User: Which surface of the Bacillus protein YjcQ does this antibody Fv cover?

Target: MFKEKLQLAILKEIKTGNKNFTRQKLQFSPTLLSEIIFDLVKNRLIADADFYRDGKYDLSTAELTLIGERYLHDHSDILCDYKGLSSINDWLKIDIKRG

Starting design: VH: QVQLQQSGPELVKPGASVKISCKASGYTVTNDRANWVKQRPGQGLEWIGRINFDNDIINYSEKFKGKATLTADKSSSTAYMHLSSLTSVDSAVYFCARRMKRSGGPERGDYWGQGTSVTVSS VL: DILLTQSPAILSVSPGERVSLSCRASQSVVVDLHWYQQRTNGSPRPLIKYAKYLESGIPSRFSGSGSGTDFTLNINSVESEDIADYFCQQTLIAIRTFGAGTKLELK

Modelled complex:
Amino acid sequence: MFKEKLQLAILKEIKTGNKNFTRQKLQFSPTLLSEIIFDLVKNRLIADADFYRDGKYDLSTAELTLIGERYLHDHSDILCDYKGLSSINDWLKIDIKRG
Amino acid sequence: QVQLQQSGPELVKPGASVKISCKASGYTVTNDRANWVKQRPGQGLEWIGRINFDNDIINYSEKFKGKATLTADKSSSTAYMHLSSLTSVDSAVYFCARRMKRSGGPERGDYWGQGTSVTVSS
Amino acid sequence: DILLTQSPAILSVSPGERVSLSCRASQSVVVDLHWYQQRTNGSPRPLIKYAKYLESGIPSRFSGSGSGTDFTLNINSVESEDIADYFCQQTLIAIRTFGAGTKLELK
């Protein structure tokens, strides 16, 4: 599923220290990206993310929880072709076309 | 062990300003963020604001905008809070609280300084 | 801002009693709710992070539960050293807030 692939990619980026996601960089709607980040917090996959009244967020101190680490590990096969944020749009488009 | 050392007590006159420091020392140096908390005698805890050492994001409680100014020095692992135009309601103990992670360690710890007493006397 | 309401304000207990302290949020804080202990003249001491995870060095008689708007701190057998003020804090939104606290005292 597109959303699950995006969640896993974002988790991997947070784990490796890349925490500066913007709509302009990722070419996703701001609503989708914010919703994904909020769901990661809600499901306790990450901790120490901050939210603001205007729907913005700050991941600079966010980290995976033990639950998040286990989730990423258990689904690591989905990320096997994932090569990072620079190619995330192509990686997600390829999956959408095959789906 | 990580320790947070705050600057010593301040006794000042109304209208003065003070600058409180909070230095992390010991084993691990992480400059991710510092929170400041006010506690008046016999009262609860009030969150003042937070500064992130790694980016330009500073958040203030609305009540403390214009009263408190937060800065940080990464090289010395020190957070600062400047309180301006002091009056008697500013008399309190001010705590520094930092969420820090030891290199290669588990999840972040939550560490608190000893507090800095500020007394504003007429 | 998210208002945290703690109850009761004061709780008088005997050693060995089980106690429960309540913290209610004015809107959901999901699980981003933390508990602190503060003894007289001391700094706040972290007890529980993220509603239910015990901080390092905290005795197992302490536990936390809840999510969303309703949270509880439990002490299953109060000891004299547990006499203190207890505060909850939310960190879901960038503007953090504390509850007013519950004072735990001996009968």
């Amino acid at each position: 599923m597109f959303k699950e692939k995006l969640q896993l990619a974002i988790l991997k980026e947070i784990k490796t220290g890349n925490k500066n996601f913007t709509r302009q960089k990722l070419q996703f709607s701001p609503t989708l990206l914010s919703e994904i980040i909020f769901d990661l917090v809600k499901n306790r996959l990450i901790a120490d993310a901050d939210f603001y009244r205007d729907g913005k967020y700050d991941l600079s101190t966010a980290e995976l929880t033990l639950i998040g680490e286990r989730y990423l590990h258990d689904h690591s096969d989905i990320l096997c072709d994932y090569k990072g944020l620079s190619s995330i749009n192509d990686w997600l488009k390829i999956d959408i076309k095959r789906g | 062990q990580v320790q947070l050392q705050q600057s010593g007590p301040e006794l000042v006159k109304p209208g003065a300003s003070v600058k409180i420091s909070c230095k992390a020392s010991g084993y691990t140096v992480t400059n991710d963020r510092a929170n400041w908390v006010k506690q008046r005698p016999g009262q609860g805890l009030e969150w003042i604001g937070r500064i992130n050492f790694d980016n330009d994001i500073i958040n203030y409680s609305e009540k403390f905008k214009g009263k408190a100014t937060l800065t940080a020095d990464k090289s010395s692992s020190t957070a600062y809070m400047h309180l301006s135009s002091l009056t008697s309601v500013d008399s309190a103990v001010y705590f520094c609280a930092r969420r820090m992670k030891r290199s290669g360690g588990p999840e972040r710890g939550d560490y608190w300084g000893q507090g800095t007493s500020v007394t504003v006397s007429s | 801002d998210i208002l945290l309401t703690q109850s009761p304000a004061i709780l008088s207990v005997s050693p060995g009693e089980r106690v429960s302290l309540s913290c209610r949020a004015s809107q959901s804080v999901v699980v981003d709710l933390h508990w602190y202990q503060q003894r007289t003249n001391g700094s706040p001491r972290p007890l529980i992070k993220y509603a239910k995870y015990l901080e390092s060095g905290i005795p197992s008689r302490f536990s936390g539960s809840g999510s969303g708007t309703d949270f509880t701190l439990n002490i299953n057998s109060v000891e004299s050293e547990d006499i203190a003020d207890y505060f909850c804090q939310q960190t879901l939104i960038a503007i953090r807030t504390f509850g007013a606290g519950t004072k735990l005292e001996l009968k």

Model: It covers a strand, nearby loops and part of a helix, a surface mixing charged and aromatic side chains. All structures and outcomes here are unverified predictions, computed rather than measured. Numbering runs sequentially along each chain.

User: What does heavy-chain D32A do?

Model: It is predicted to diminish binding. The aspartate has no steady target contact, yet the alanine candidate cannot be placed reliably on the target. The contacts don't explain why.

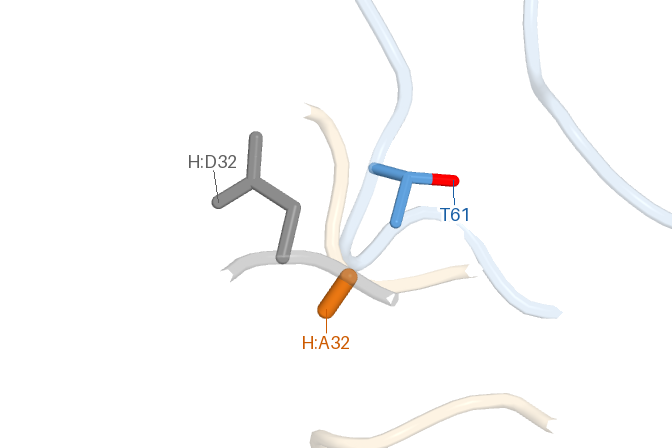
Heavy-chain D32A near target T61, with the old side chain gray, the new one orange and the target blue. The close-ups each come from a single predicted structure, whose polar contacts are dashed; the discussion ignores those that don't recur across predictions.

User: And light-chain A94E?

Model: This candidate is less likely to bind, by the model. The alanine rests against target D50 and Y52 and shares a backbone hydrogen bond with F51. With glutamate, no dependable pose emerges, perhaps because target D50 repels the added charge.

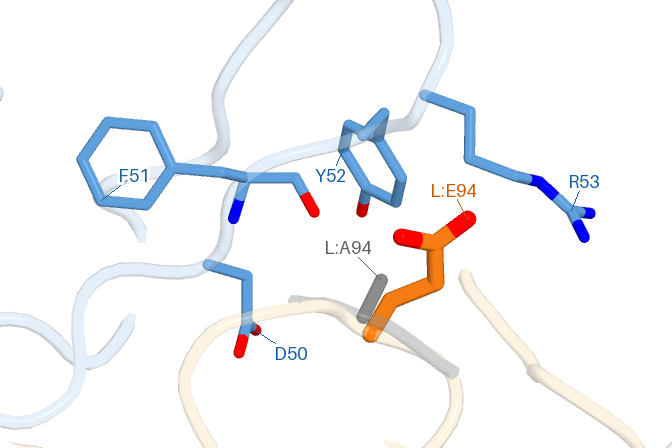
Light-chain A94E with target D50, F51, Y52 and R53.

User: What about light-chain Y50D, Y53H and L92T together?

Model: They come out behind in the prediction. Originally both tyrosines lie against target R44, light-chain Y50 also meets target A47 and D48, and the leucine engages target F51. The new pose is uncertain. Smaller, more polar side chains may sacrifice packing, but no single substitution can be blamed.

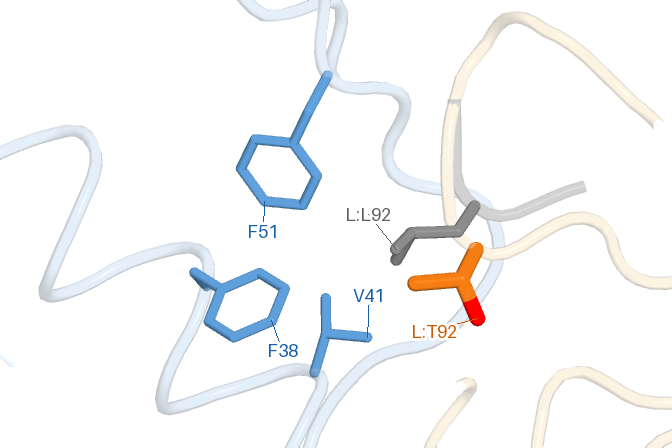
Light-chain L92T with target F38, V41 and F51.

User: How does heavy-chain R99P fare?

Model: Predicted binding is about unchanged. Proline gives up the salt bridge to target D48, while heavy-chain N31 and P106 gain packing against target T61 and T65, respectively, which may compensate.

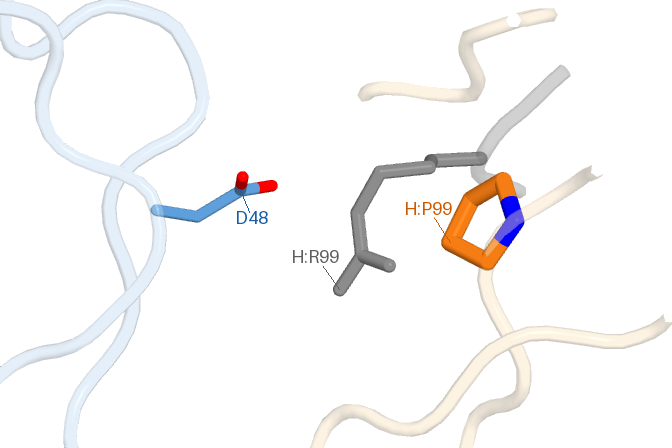
Heavy-chain R99P with target D48.

User: And heavy-chain D32T, N59L and E107Y?

Model: They come out roughly level in the prediction, so the starting sequence remains the working design. Position 32 still has no steady partner. Leucine trades a hydrogen bond to target Y52 for packing, and tyrosine settles against target L66, which glutamate only grazed. Heavy-chain R33 and R108 also add polar contacts, without any evident net benefit.

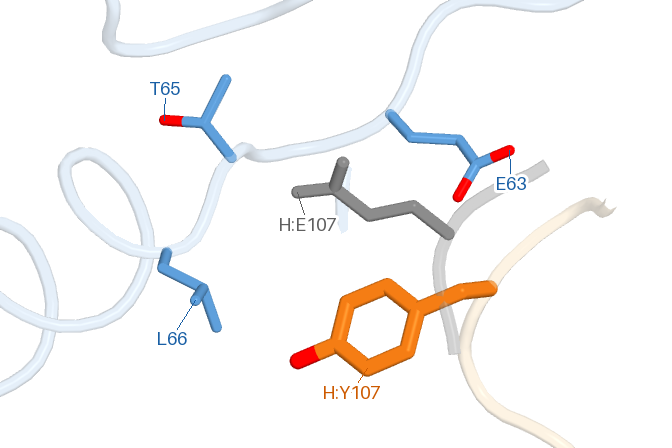
Heavy-chain E107Y with target E63, T65 and L66.

User: What happens with light-chain V31Y?

Model: It is predicted to boost binding and joins the working design. Both residues at this CDR-L1 position touch target R44, but an aromatic ring plausibly offers arginine's flat charged group a broader face. Light-chain Y50 exchanges its packing on that arginine for a backbone hydrogen bond, and light-chain K52 now brings a positive charge close to it.

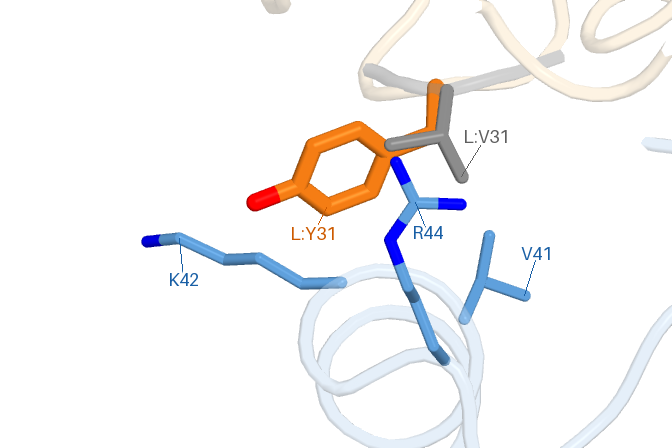
Light-chain V31Y with target V41, K42 and R44.

User: And light-chain K52D?

Model: This candidate is expected to be a much stronger binder and becomes the working design. The CDR-L2 lysine presses against target R44, whereas aspartate forms a salt bridge with it. Turning repulsion into attraction probably explains the large gain.

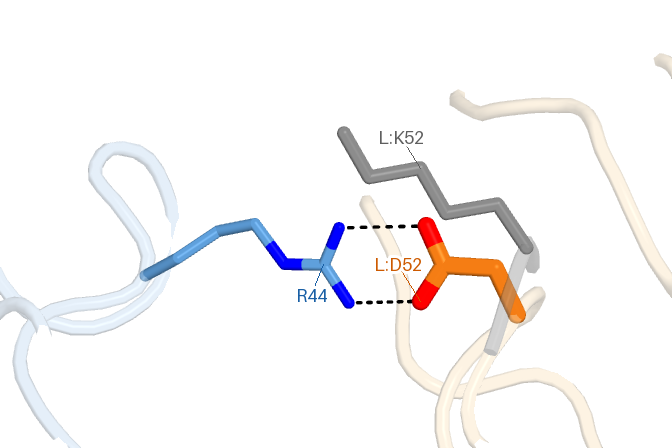
Light-chain K52D with target R44.

User: What does light-chain V30W do?

Model: It comes out behind in the prediction. Valine fits against target F38 and K42. Tryptophan also reaches target V41, but light-chain L92 loses its contact with target F38. The bulky ring may disturb its neighbor's packing.

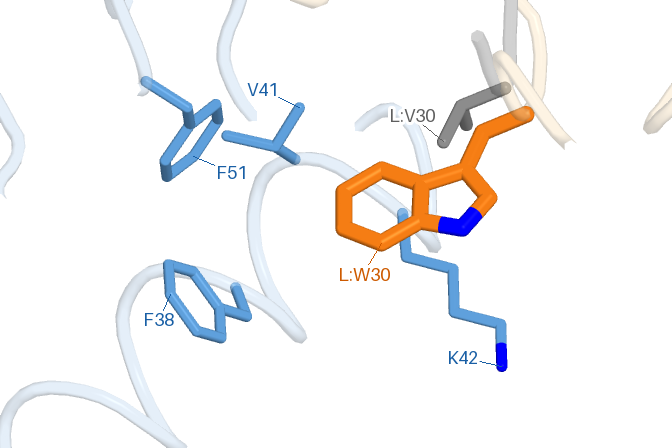
Light-chain V30W with target F38, V41, K42 and F51.

User: How about light-chain L92Q?

Model: By the model, it is far less likely to bind. This CDR-L3 leucine nestles against target F38 and F51 and hydrogen bonds to F51, backbone to backbone. Glutamine only brushes the two rings and loses that bond, suggesting that a polar amide suits this hydrophobic patch poorly.

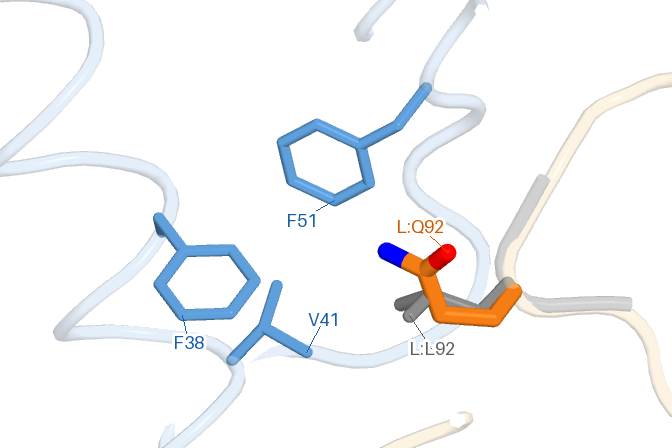
Light-chain L92Q with target F38, V41 and F51.

User: And light-chain Y31G?

Model: It is predicted to diminish binding sharply. Glycine has no side chain to lay against target R44, and the backbone hydrogen bond between light-chain Y50 and that arginine also disappears. Tyrosine's lead over both valine and glycine suggests that broad coverage of the arginine matters.

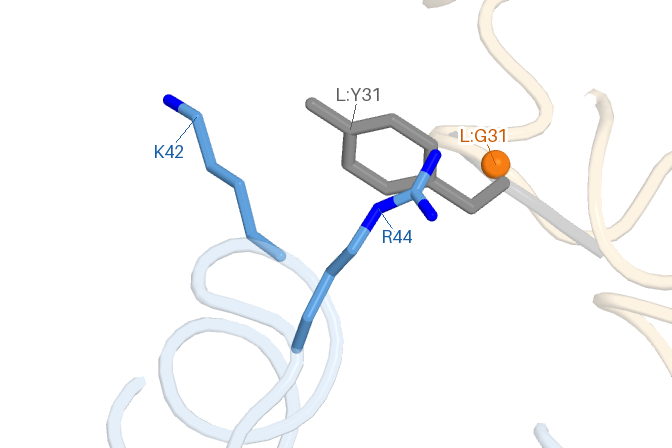
Light-chain Y31G with target K42 and R44.

User: What about light-chain L92V?

Model: A much weaker binder is expected. Valine keeps the backbone hydrogen bond to target F51 but loses the packing against F38 and F51. Hydrophobicity alone seems insufficient without leucine's reach.

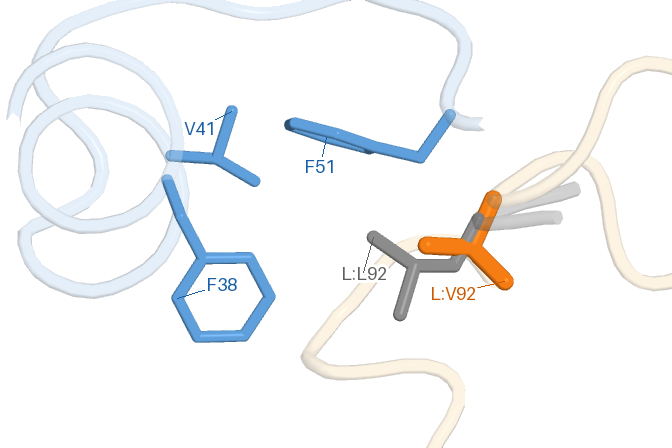
Light-chain L92V with target F38, V41 and F51.

User: How do heavy-chain R99Q and G104P fare with light-chain R96K?

Model: The combination comes out behind in the prediction. Glutamine drops the salt bridge to target D48, position 104 stays without a steady contact, and lysine preserves the bridge to target D50. Heavy-chain R33 shifts from target D58 and S60 to D48. Losing the bridge at position 99 is tolerated in the earlier proline candidate, so the cause remains unclear.

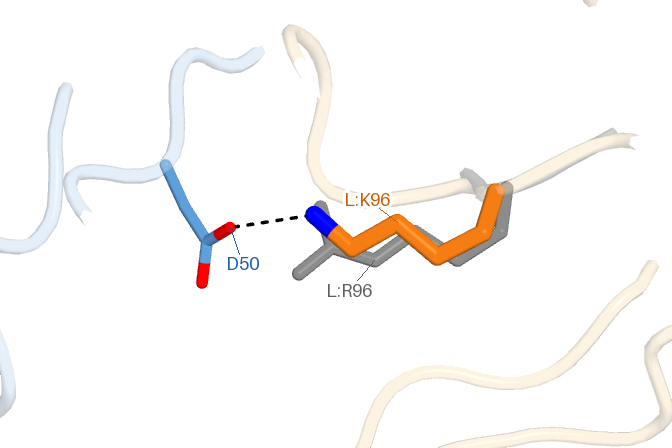
Light-chain R96K with target D50.

User: And heavy-chain I58T with light-chain D32N and A94I?

Model: Together they are predicted to diminish binding. Position 58 has no steady contact either way, and position 32 only skims the target. The new isoleucine keeps alanine's contacts and adds packing against target D50, but heavy-chain R33 loses its links to target D50, D58 and S60. Crowding is possible, though no substitution is isolated.

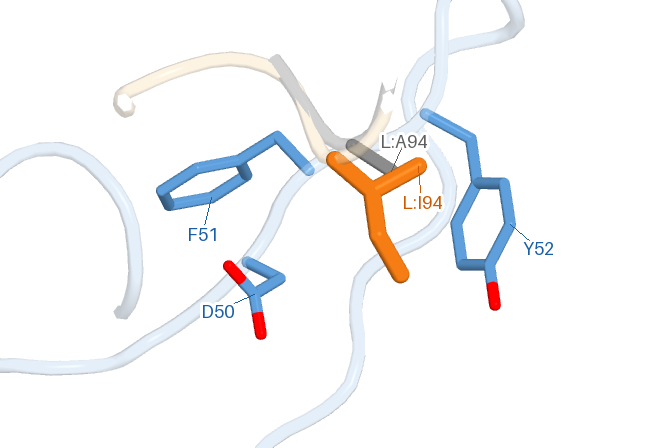
Light-chain A94I with target D50, F51 and Y52.

User: What does light-chain Y50F do?

Model: It is about as likely to bind, by the model, and tyrosine stays. Phenylalanine retains the packing against target A47 and the backbone hydrogen bond with R44. The hydroxyl's bond to the backbone of target D48 is lost, apparently at little cost.

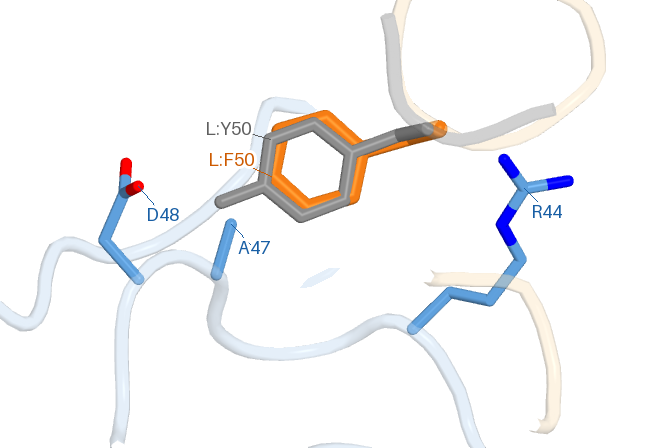
Light-chain Y50F with target R44, A47 and D48.

User: And heavy-chain K101R with light-chain V30A and E55V?

Model: This candidate comes out ahead in the prediction, and all three substitutions enter the working design. Arginine loses lysine's faint touch on target E63, alanine withdraws from target F38 and only grazes K42, and position 55 has no steady contact before or after. Elsewhere, light-chain Y53 gains packing against target R44, and heavy-chain R33 moves from target D58 and S60 to D48. The benefit may be indirect and cannot be assigned to one substitution.

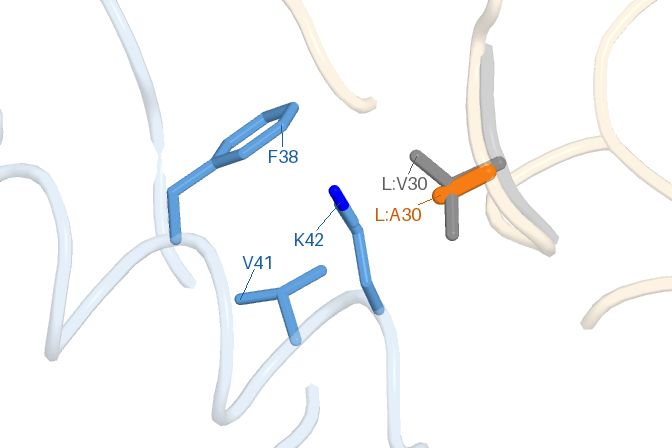
Light-chain V30A with target F38, V41 and K42.

User: Which design is best overall?

Model: The one carrying heavy-chain K101R and light-chain V30A, V31Y, K52D and E55V. It is expected to be a far stronger binder than the start, and its interface is modelled with confidence.

Final design: VH: QVQLQQSGPELVKPGASVKISCKASGYTVTNDRANWVKQRPGQGLEWIGRINFDNDIINYSEKFKGKATLTADKSSSTAYMHLSSLTSVDSAVYFCARRMRRSGGPERGDYWGQGTSVTVSS VL: DILLTQSPAILSVSPGERVSLSCRASQSVAYDLHWYQQRTNGSPRPLIKYADYLVSGIPSRFSGSGSGTDFTLNINSVESEDIADYFCQQTLIAIRTFGAGTKLELK

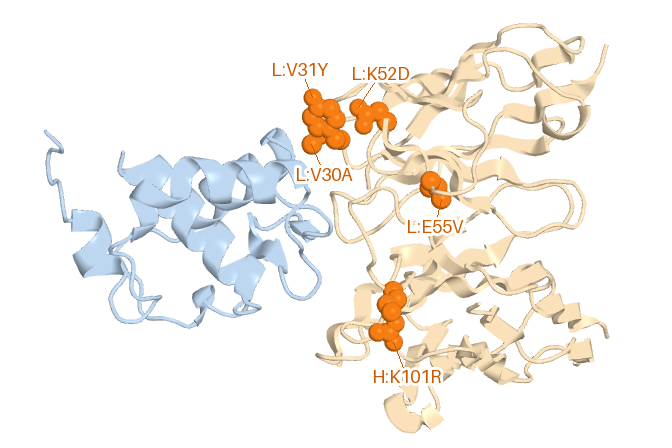
The final complex, with the target pale blue, the binder pale orange and side chains that differ from the start as orange spheres.

User: So what does this target want from a binder?

Model: The predictions favor surrounding target R44 with an aromatic ring at light-chain 31 and a negative charge at light-chain 52. At light-chain 50, either tyrosine or phenylalanine serves. Target F38 and F51 are best matched by leucine at light-chain 92, while the backbones of light-chain 92 and 94 pair with F51.

Arginines at heavy-chain 33, 50, 99 and 108 and light-chain 96 meet the acidic target residues D48, D50 and E63, though heavy-chain R99 appears replaceable.

On the light chain, the predictions disfavor lysine at 52, glycine at 31, a shorter or polar side chain at 92, tryptophan at 30 and glutamate at 94. Small residues look like the safer choice at 30 and 94.